The target is D,D-heptose 1,7-bisphosphate phosphatase from Prochlorococcus: MLDNGHHINFFYNNKLFLPKDNKLRPALFLDRDGVIIKEKHFISKATDVELENGINDLIYLANMLQLPIVIITNQSGIARKITKWENYFKVTEKMINLINKDNTIIAIYANGLGTESPNYSWRKPSPSMILNAANYLKLDLSKSLLVGDRLSDLISGFNAGLLNLFHVRTGHGNLEREDVKKFFSKNDHSDLIKIKYINKIGEELFHDLQVLVGQQ

The starting binder is a nanobody: QVQLVESGGGSVQAGGSLRLSCAASGTTSDIVAFGWFRQAPGKEREGVAALFWFSGAKYYADSVKGRFTVSLDNAKNTVYLQMNSLKPEDTALYYCAAYKLLQNGPGSYSLKIYWGQGTQVTVSA

Structure prediction before any mutation:
């Protein structure tokens, strides 16, 4: 059984896995729980996997834009020994089977380490998973976007240098919305961060994605 | 605490160049980004350039893009602003900023901004 604390799924057969010309390109970074699949406390069974509303439409749009998707997830259940990597793999397989086959998902990064291992942990809000993905998959973080439901998702993106950040109310998002606003509002002297507050994946996000990526 | 000391300001004729430096000292762990800002008399402070520590990502205001370059010397904890093709409208007090991520408890974070005292840049016609 794997106990290396981290896991990466690479979809190297995806046409977008690496750029043809070795030039950096934008990507869409997504949290898993509360963004792609509905939040279920320490989800461990494939039968509990349910896609969030709007996610297949988002994936279709990313395919039209030829925009790689990288999934970034904290697996707190594994870190706390409540769930195991076998559970994670079953959930992941089910999630992928529910998603459209013509998707642009090129990697899934999962942190299984807790706060007891801070120096080597990929745990969000550390930018480590995003930085690793950018280096290995040739991603331009300055042109990339992130959608998350938790403050730690958005801080992970900010620490990596992503300026286009979207907070959704799904998952933990409604509970954390005010904390997210408070964190980013303290940057009154900086126009660096382009955070958008939306209720769910839907037309507002789709419009902004087309504008930000389609005009590049 | 983080202390920022700017240097390299001065007077120059239009078309000239200056290089600003910002040396960071103190507890510089958890700095995630540096920024350069400027403020002309009677105007609001505006962002000029930014650099993110871990990714190396760089950002520029449209008014300076192509003329200004931000860089970082990791060994010296010093960020630079190379200003070329200077114009009279670049005249301002230039500030360095450092963004430090603080953890206030489990799941509780804040971003603290530290400012330097500023260095004057004057560009004459």
């Amino acid at each position: 059984m794997l106990d290396n604390g981290h896991h990466i799924n690479f979809f190297y057969n995806n046409k977008l896995f690496l750029p043809k010309d070795n030039k950096l390109r934008p990507a869409l970074f997504l949290d898993r729980d509360g963004v792609i699949i509905k939040e279920k406390h320490f989800i461990s069974k494939a039968t509990d996997v349910e896609l969030e509303n709007g996610i297949n439409d988002l994936i279709y749009l990313a395919n039209m834009l030829q925009l790689p998707i990288v999934i970034i997830t904290n697996q707190s259940g594994i870190a706390r020994k409540i769930t195991k990597w076998e559970n994670y793999f079953k959930v992941t397989e089910k999630m992928i089977n529910l998603i459209n086959k013509d998707n642009t998902i090129i990697a899934i990064y999962a942190n299984g380490l807790g706060t007891e291992s801070p120096n080597y942990s990929w745990r969000k809000p550390s930018p480590s998973m995003i930085l690793n993905a950018a280096n290995y998959l040739k991603l331009d973080l300055s042109k990339s976007l992130l959608v998350g439901d938790r403050l730690s998702d958005l801080i992970s993106g900010f620490n990596a240098g992503l300026l286009n950040l979207f907070h959704v109310r799904t998952g933990h998002g409604n509970l954390e919305r005010e904390d997210v606003k408070k964190f980013f509002s303290k940057n009154d002297h900086s126009d660096l961060i382009k955070i958008k507050y939306i209720n769910k994946i839907g037309e507002e996000l789709f419009h902004d994605l087309q504008v930000l990526v389609g005009q590049q | 605490q983080v202390q920022l000391v700017e240097s390299g300001g001065g007077s120059v004729q239009a078309g000239g160049s200056l290089r600003l430096s910002c040396a960071a000292s103190g507890t510089t762990s958890d700095i995630v980004a540096f920024g350069w800002f400027r403020q002309a008399p009677g105007k609001e402070r505006e962002g000029v350039a930014a650099l993110f520590w871990f990714s190396g990502a760089k950002y520029y205001a449209d008014s300076v893009k192509g003329r200004f370059t931000v860089s970082l010397d990791n060994a010296k904890n010093t960020v630079y602003l190379q200003m070329n093709s200077l114009k009279p409208e670049d005249t301002a007090l230039y500030y360095c900023a450092a963004y430090k991520l603080l953890q206030n408890g489990p799941g509780s974070y804040s971003l603290k901004i530290y400012w330097g005292q500023g260095t004057q840049v004057t560009v004459s016609a």

The site combines a largely hydrophobic helical surface, including target Ile155, Phe158 and Phe183, with loops around target Ser142, Gly161 and Leu192. The nanobody meets it mainly through two of its three binding loops, CDR2 and CDR3. Numbering is sequential along each chain, with no antibody scheme, and residues belong to the binder unless assigned to the target. Every structure and every effect on binding described here is computed rather than measured.

Q: What happens with Ala50Leu+Tyr109Trp, which enlarges one side chain in CDR2 and another in CDR3?

A: Predicted binding is greatly improved, and this becomes the working design. Ala50 hardly reaches target Leu192, whereas leucine rests against target Ser190, Leu192 and Ile193. Trp109 keeps the tyrosine's contacts with target Pro125 and Ile155 and adds target Leu151, Ser152 and Phe183. Both probably cover hydrophobic surface that was left open, though their contributions cannot be separated.

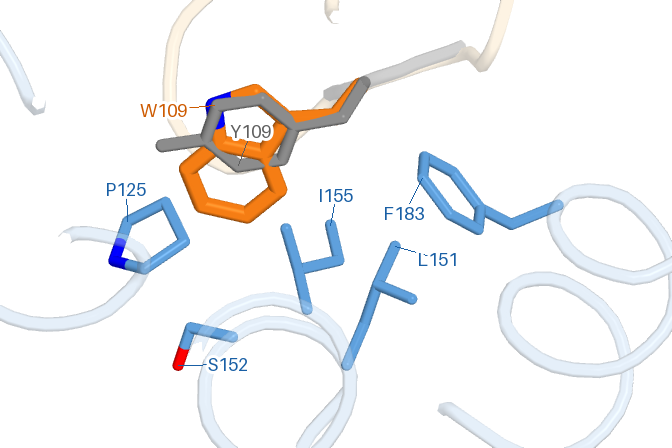
Tyr109Trp is shown with the old side chain gray, the new one orange, and target Pro125, Leu151, Ser152, Ile155 and Phe183 blue. These views use one predicted model apiece and draw its polar contacts as dashes; the text follows the consensus of the predictions, so the two can differ.

Q: How does Val32Trp+Tyr59Phe+Trp109Leu+Leu111Asn fare, spread over all three loops?

A: It is predicted to be very harmful and is dropped. No reliable pose emerges, so only the old contacts offer clues. Leu109 would cover less surface than tryptophan, Asn111 would put a polar group against target Phe158 and Phe183, and Phe59 lacks the hydroxyl for bonding to the backbone of target Gly161. Trp32 might also crowd target Asn159.

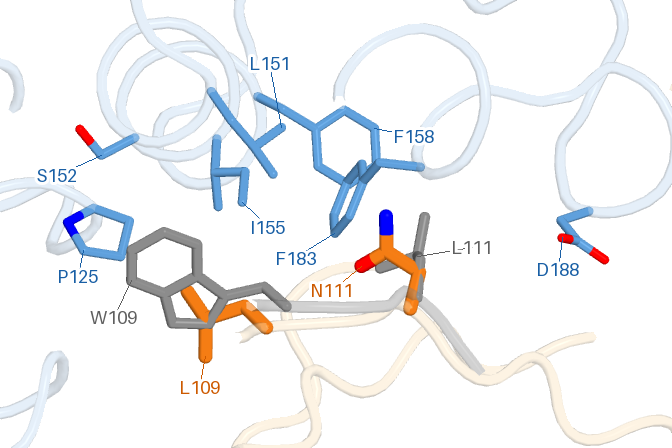
Trp109Leu+Leu111Asn is laid onto the earlier pose, near target Pro125, Ile155, Phe158 and Phe183.

Q: What about Phe54Tyr+Ser55Asp+Tyr59Ile+Ser110Ala, mostly in CDR2?

A: Predicted binding is sharply reduced, so the working design stands. This variant cannot be placed with confidence either. Phe54 lies against target Pro127 and Leu131, while Ser55 and Tyr59 hydrogen-bond to the backbone of target Ala160 and Gly161, respectively. Disturbing those bonds while adding a charge is a plausible cause.

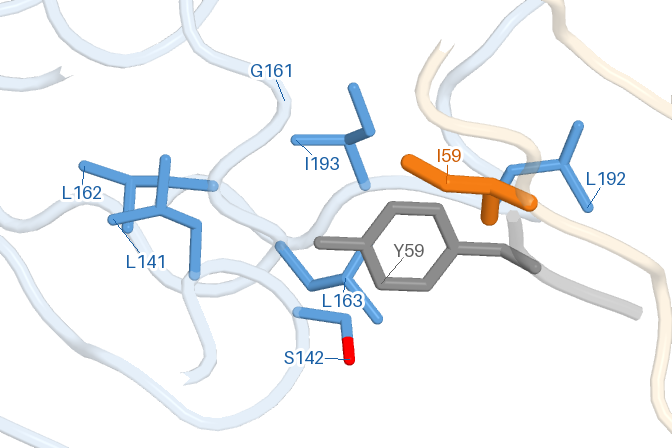
Tyr59Ile appears with target Ser142, Gly161, Leu163 and their neighbours.

Q: Ala57Leu+Ile113Val lengthens a CDR2 side chain and trims one in CDR3. What follows?

A: The pair is predicted to be helpful and is kept. Ala57 only grazes target Gly161, while leucine settles against target Leu141, Ser142 and Gly161. Val113 retains target Asp188 but lets go of target His189, and Phe54 loses target Leu131. The added packing at position 57 may outweigh those losses.

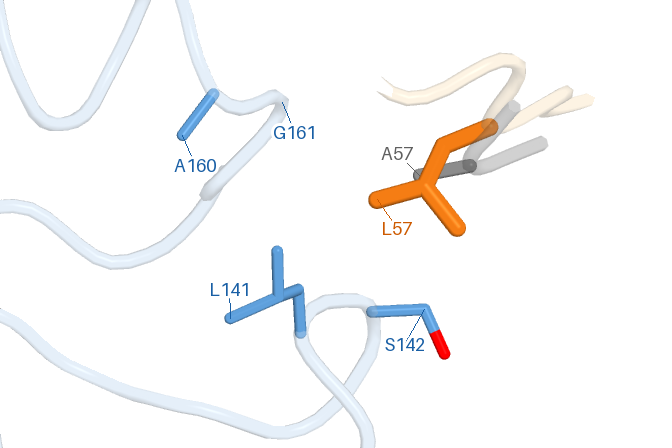
Ala57Leu is drawn beside target Leu141, Ser142, Ala160 and Gly161.

Q: What does Val32Asn+Ser110Ile do, making CDR1 more polar and CDR3 less so?

A: Predicted binding is greatly reduced, and neither change is kept. Position 32 trades packing against target Asn159 for a hydrogen bond to it, while Ile110 skims target Phe183 just as serine does. A polar group must shed water to form such a bond, so the trade may be a poor one, but the contacts do not explain so large a loss.

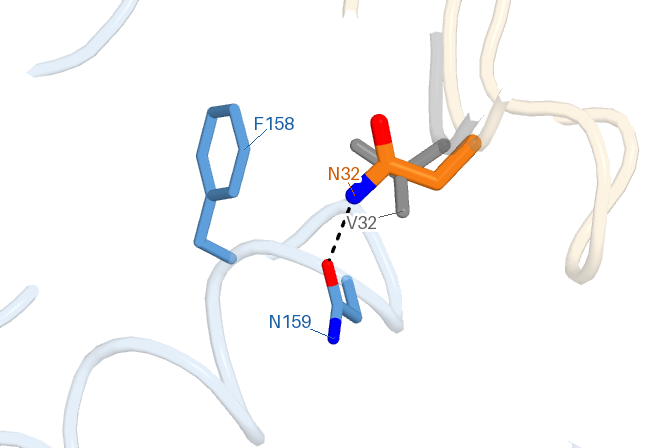
Val32Asn is shown next to target Phe158 and Asn159.

Q: How does the design respond to larger side chains in CDR2 and CDR3 with Ser55Gln+Leu111Tyr?

A: The changes are predicted to be strongly harmful and are discarded. Gln55 bonds to the backbone of target Leu139 and Leu141 instead of target Ala160, and Tyr111 adds target Ile155 to the leucine's partners. The pose shifts, making some new contacts but separating Leu50, Phe54 and Leu101 from target Ile193, Pro127 and Ile155, respectively. The extra bulk may push the nanobody out of a better fit.

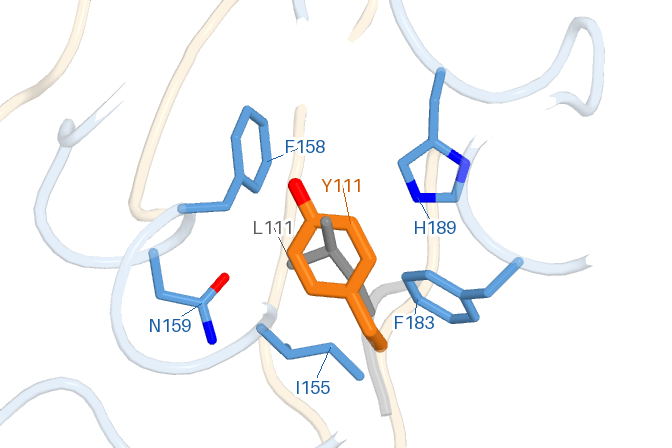
Leu111Tyr appears with target Ile155, Phe158, Phe183 and His189, the old binder laid onto the new pose.

Q: What comes of Phe52Leu+Leu57Asp, both in CDR2?

A: Predicted binding is severely reduced, and the working design stays. There is no dependable pose to inspect. The round removes a ring that spans target Phe158, Gly161 and Leu163, and puts a carboxylate where leucine meets target Leu141. Lost packing and the cost of burying a charge could both contribute.

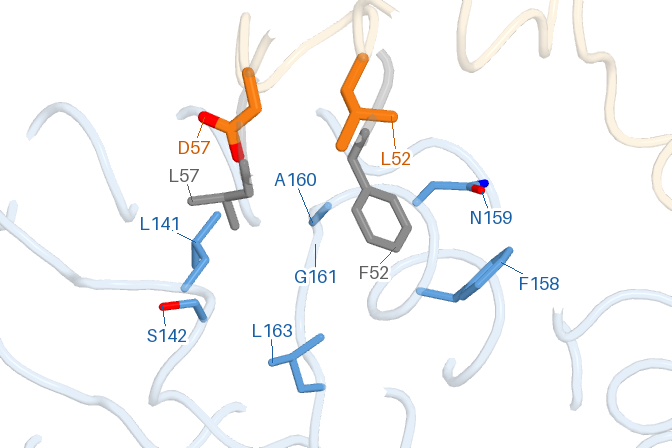
Phe52Leu+Leu57Asp is shown with target Leu141, Ser142, Phe158, Gly161 and Leu163.

Q: And Leu101Val+Lys112Asn, both in CDR3?

A: Predicted binding is improved, and both changes carry forward. Valine touches target Ile155 and Phe183 just as leucine does, and neither residue at position 112 holds a lasting contact. A smaller hydrophobic side chain appears sufficient at 101, but the contacts leave the gain unexplained.

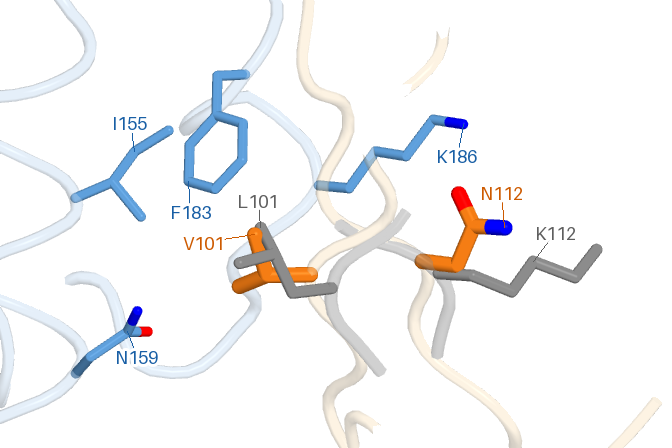
Leu101Val+Lys112Asn is drawn with target Ile155, Asn159, Phe183 and Lys186.

Q: Leu111Tyr+Val113Glu gives CDR3 a ring and a negative charge. What is the result?

A: This round is predicted to be harmful and is set aside. Tyr111 keeps target Phe158 and Phe183 and extends to target Lys186 and Asn187. Glu113 brushes target Lys186 where valine has no stable partner, and Asp30 gains a hydrogen bond to target Asn119. More contacts need not mean a better fit, perhaps because polar groups lose water in making them.

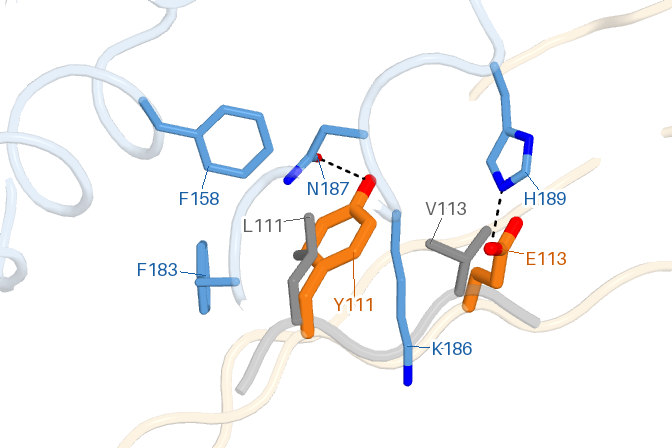
Leu111Tyr+Val113Glu appears among target Phe158, Phe183, Lys186, Asn187 and His189.

Q: What is the effect of Ile31Val+Trp53Pro+Leu57Val+Ser108Arg, across all three loops?

A: The set is predicted to be helpful and becomes the working design. Arg108 forms a salt bridge with target Asp179, where serine has no regular contact. Val57 keeps only target Ser142, and positions 31 and 53 have no steady partner before or after. Tyr59 gains packing on target Gly161 and a bond to the backbone of target Leu163. The new polar pairings may offset two apparent costs: Phe54 loosens from target Pro127, and framework Glu46 comes near the like charge of target Asp191.

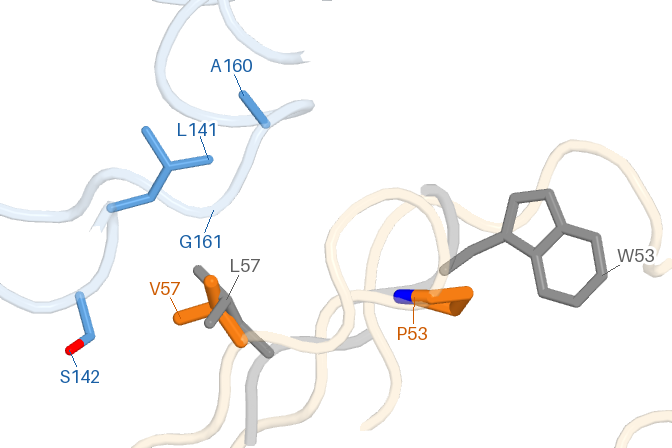
Trp53Pro+Leu57Val is shown with target Leu141, Ser142, Ala160 and Gly161.

Q: Tyr59Phe+Leu111Ile removes a hydroxyl in CDR2 and moves a branch in CDR3. How does it do?

A: Predicted binding is reduced, so the pair is left behind. Phe59 still lies against target Ser142 and Leu163 but cannot hydrogen-bond to the backbone of target Gly161 and Leu163. Ile111 keeps the leucine's partners. The missing bonds are the likelier cause, although the altered shape at 111 may matter too.

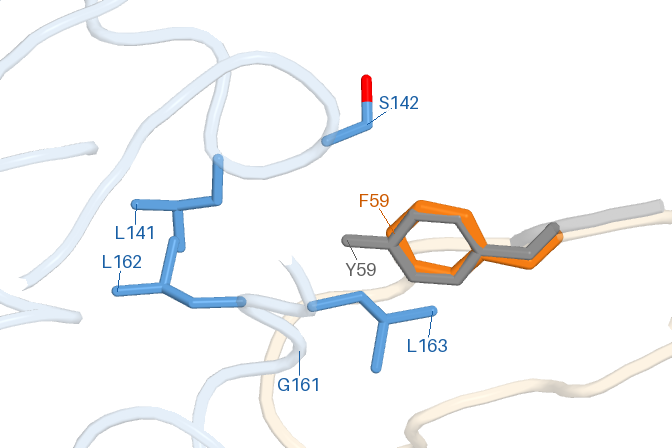
Tyr59Phe is drawn near target Ser142, Gly161 and Leu163.

Q: What if two CDR2 rings are replaced, as in Phe52Ser+Tyr59Leu?

A: That is predicted to be very harmful, and it is not adopted. The nanobody takes a different pose, with Ser52 bonding to target Asn159 and Leu59 meeting target Phe158 and Ile193. Both positions leave target Gly161 and Leu163, suggesting that the rings together help hold CDR2 on that loop.

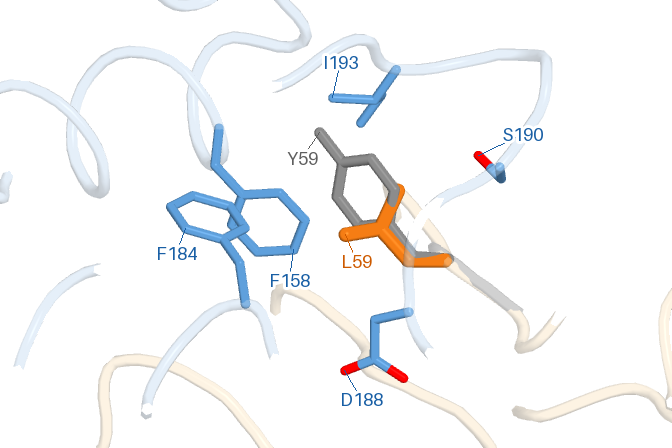
Tyr59Leu appears with target Phe158, Ser190 and Ile193, the old binder laid onto the new pose.

Q: Where does Tyr59Thr+Ser110Thr lead, with a threonine each in CDR2 and CDR3?

A: Predicted binding is essentially unchanged, and the working design is retained. Thr59 loses the backbone bonds but rests against target Leu163 and Leu192, while Phe52 gains target Ile193 and Val57 gains target Leu141. Thr110 stays at the fringe of target Phe183. Tyrosine's bonds thus look replaceable, possibly when other packing compensates.

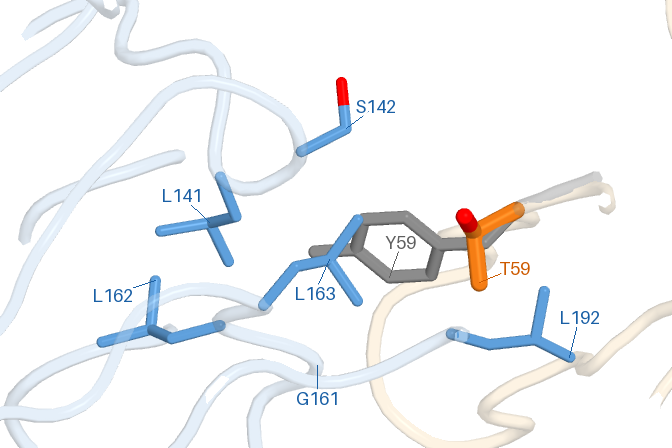
Tyr59Thr is shown beside target Ser142, Gly161, Leu163 and Leu192.

Q: How does Leu50Met+Trp109Phe+Leu111Tyr+Val113Ser, mostly in CDR3, turn out?

A: Predicted binding is greatly reduced, and the set is dropped. Met50 leaves target Leu192 and Ile193 for target His189. Phe109 reaches the same residues as tryptophan with a smaller ring, Ser113 holds no contact, and Val32 loses target Phe158. Tyr111 adds a hydrogen bond to target His189, which apparently cannot make up for thinner hydrophobic packing.

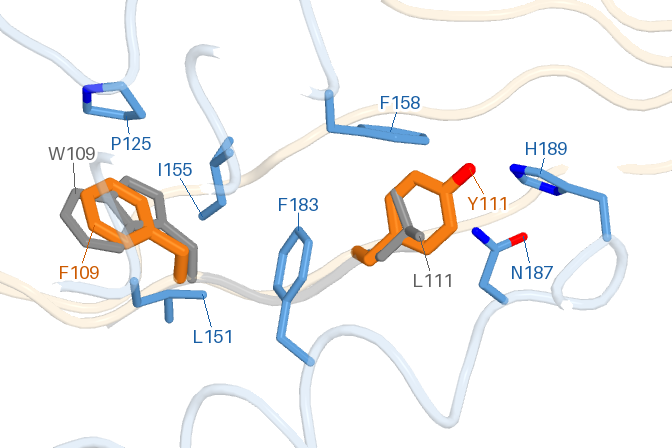
Trp109Phe+Leu111Tyr is drawn with target Pro125, Ile155, Phe158, Phe183 and His189.

Q: What happens when Leu50Ile+Phe52Tyr+Phe54Val+Ser55Gly reworks CDR2?

A: The combination is predicted to be highly harmful and is not kept. Ile50 preserves the leucine's contacts and position 54 stays marginal, but Tyr52 loses target Phe158 and Leu163. Gly55 gives up the bond to target Ala160, and Tyr59 its bond to target Leu163. Although Tyr99 and Val101 now reach target Phe158, a looser CDR2 probably counts for more.

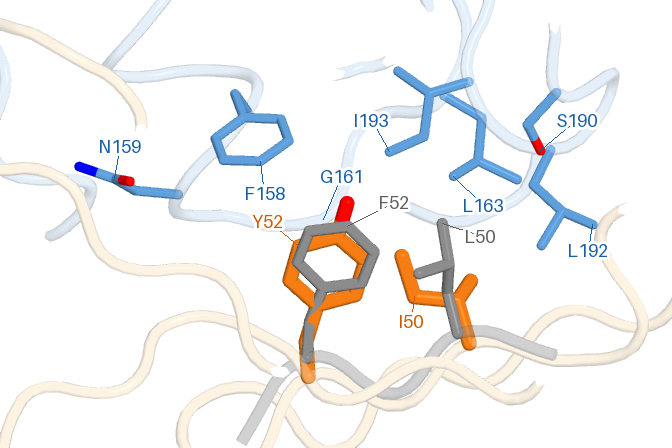
Leu50Ile+Phe52Tyr appears with target Phe158, Gly161, Leu163, Leu192 and Ile193.

Q: Phe54Met+Ser110Arg puts flexible side chains in CDR2 and CDR3. What does that do?

A: It is predicted to be harmless but brings no clear gain, so the working design stays. Met54 rests against target Pro127 and Asn159, which phenylalanine only brushes, and Arg110 makes the same glancing contact with target Phe183 as serine. Both positions seem peripheral.

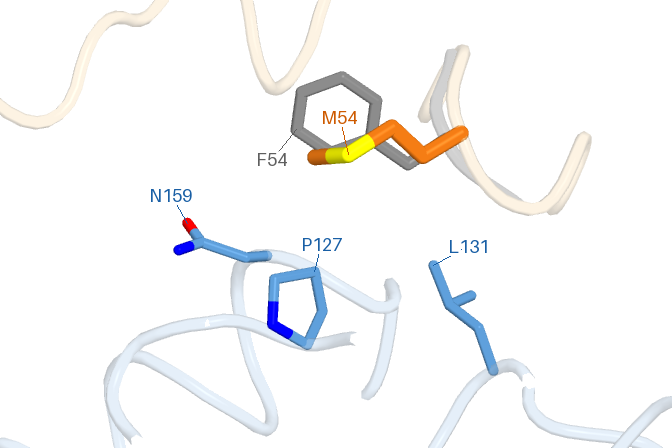
Phe54Met is shown near target Pro127, Leu131 and Asn159.

The best design overall is the one from the tenth round: QVQLVESGGGSVQAGGSLRLSCAASGTTSDVVAFGWFRQAPGKEREGVALLFPFSGVKYYADSVKGRFTVSLDNAKNTVYLQMNSLKPEDTALYYCAAYKVLQNGPGRWSLNVYWGQGTQVTVSA

It carries Ile31Val+Ala50Leu+Trp53Pro+Ala57Val+Leu101Val+Ser108Arg+Tyr109Trp+Lys112Asn+Ile113Val. Its predicted binding is greatly improved over the start, and its interface is modelled with confidence.

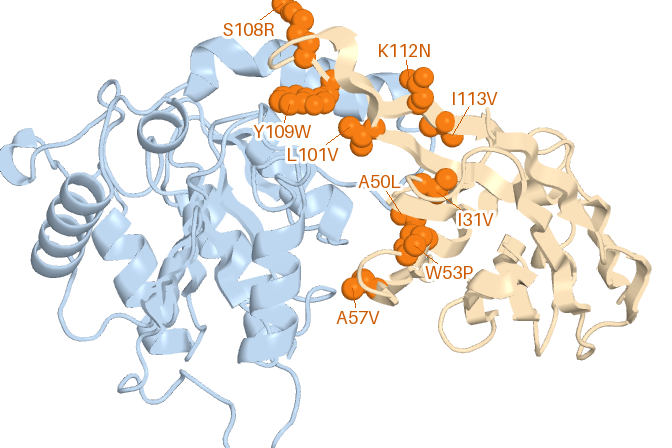
The whole final complex shows the target in pale blue, the binder in pale orange, and side chains that differ from the start as orange spheres.

The predictions favor a binder that covers two hydrophobic areas. On the helices, they favor a broad aromatic at 109, tryptophan, with aliphatic Val101 and Leu111 completing the cover of target Ile155, Phe158 and Phe183, and a small nonpolar Val32 alongside. On the loops, they favor Leu50 against target Leu192 and Ile193, and Phe52 bridging from target Phe158 to target Leu163.

Around that core, the favored polar groups have definite partners: Ser55 and Tyr59 bond to the target backbone, and Arg108 pairs with target Asp179. Threonine appears workable at 59, and positions 54 and 110 allow some variety. The predictions argue against shrinking 52 or 109, placing tyrosine or asparagine at 111, replacing Ser55, or putting aspartate at 57. Since every round combines changes, these preferences are inferences about groups of changes, and a new hydrogen bond is no guarantee of better predicted binding when packing is lost along the way.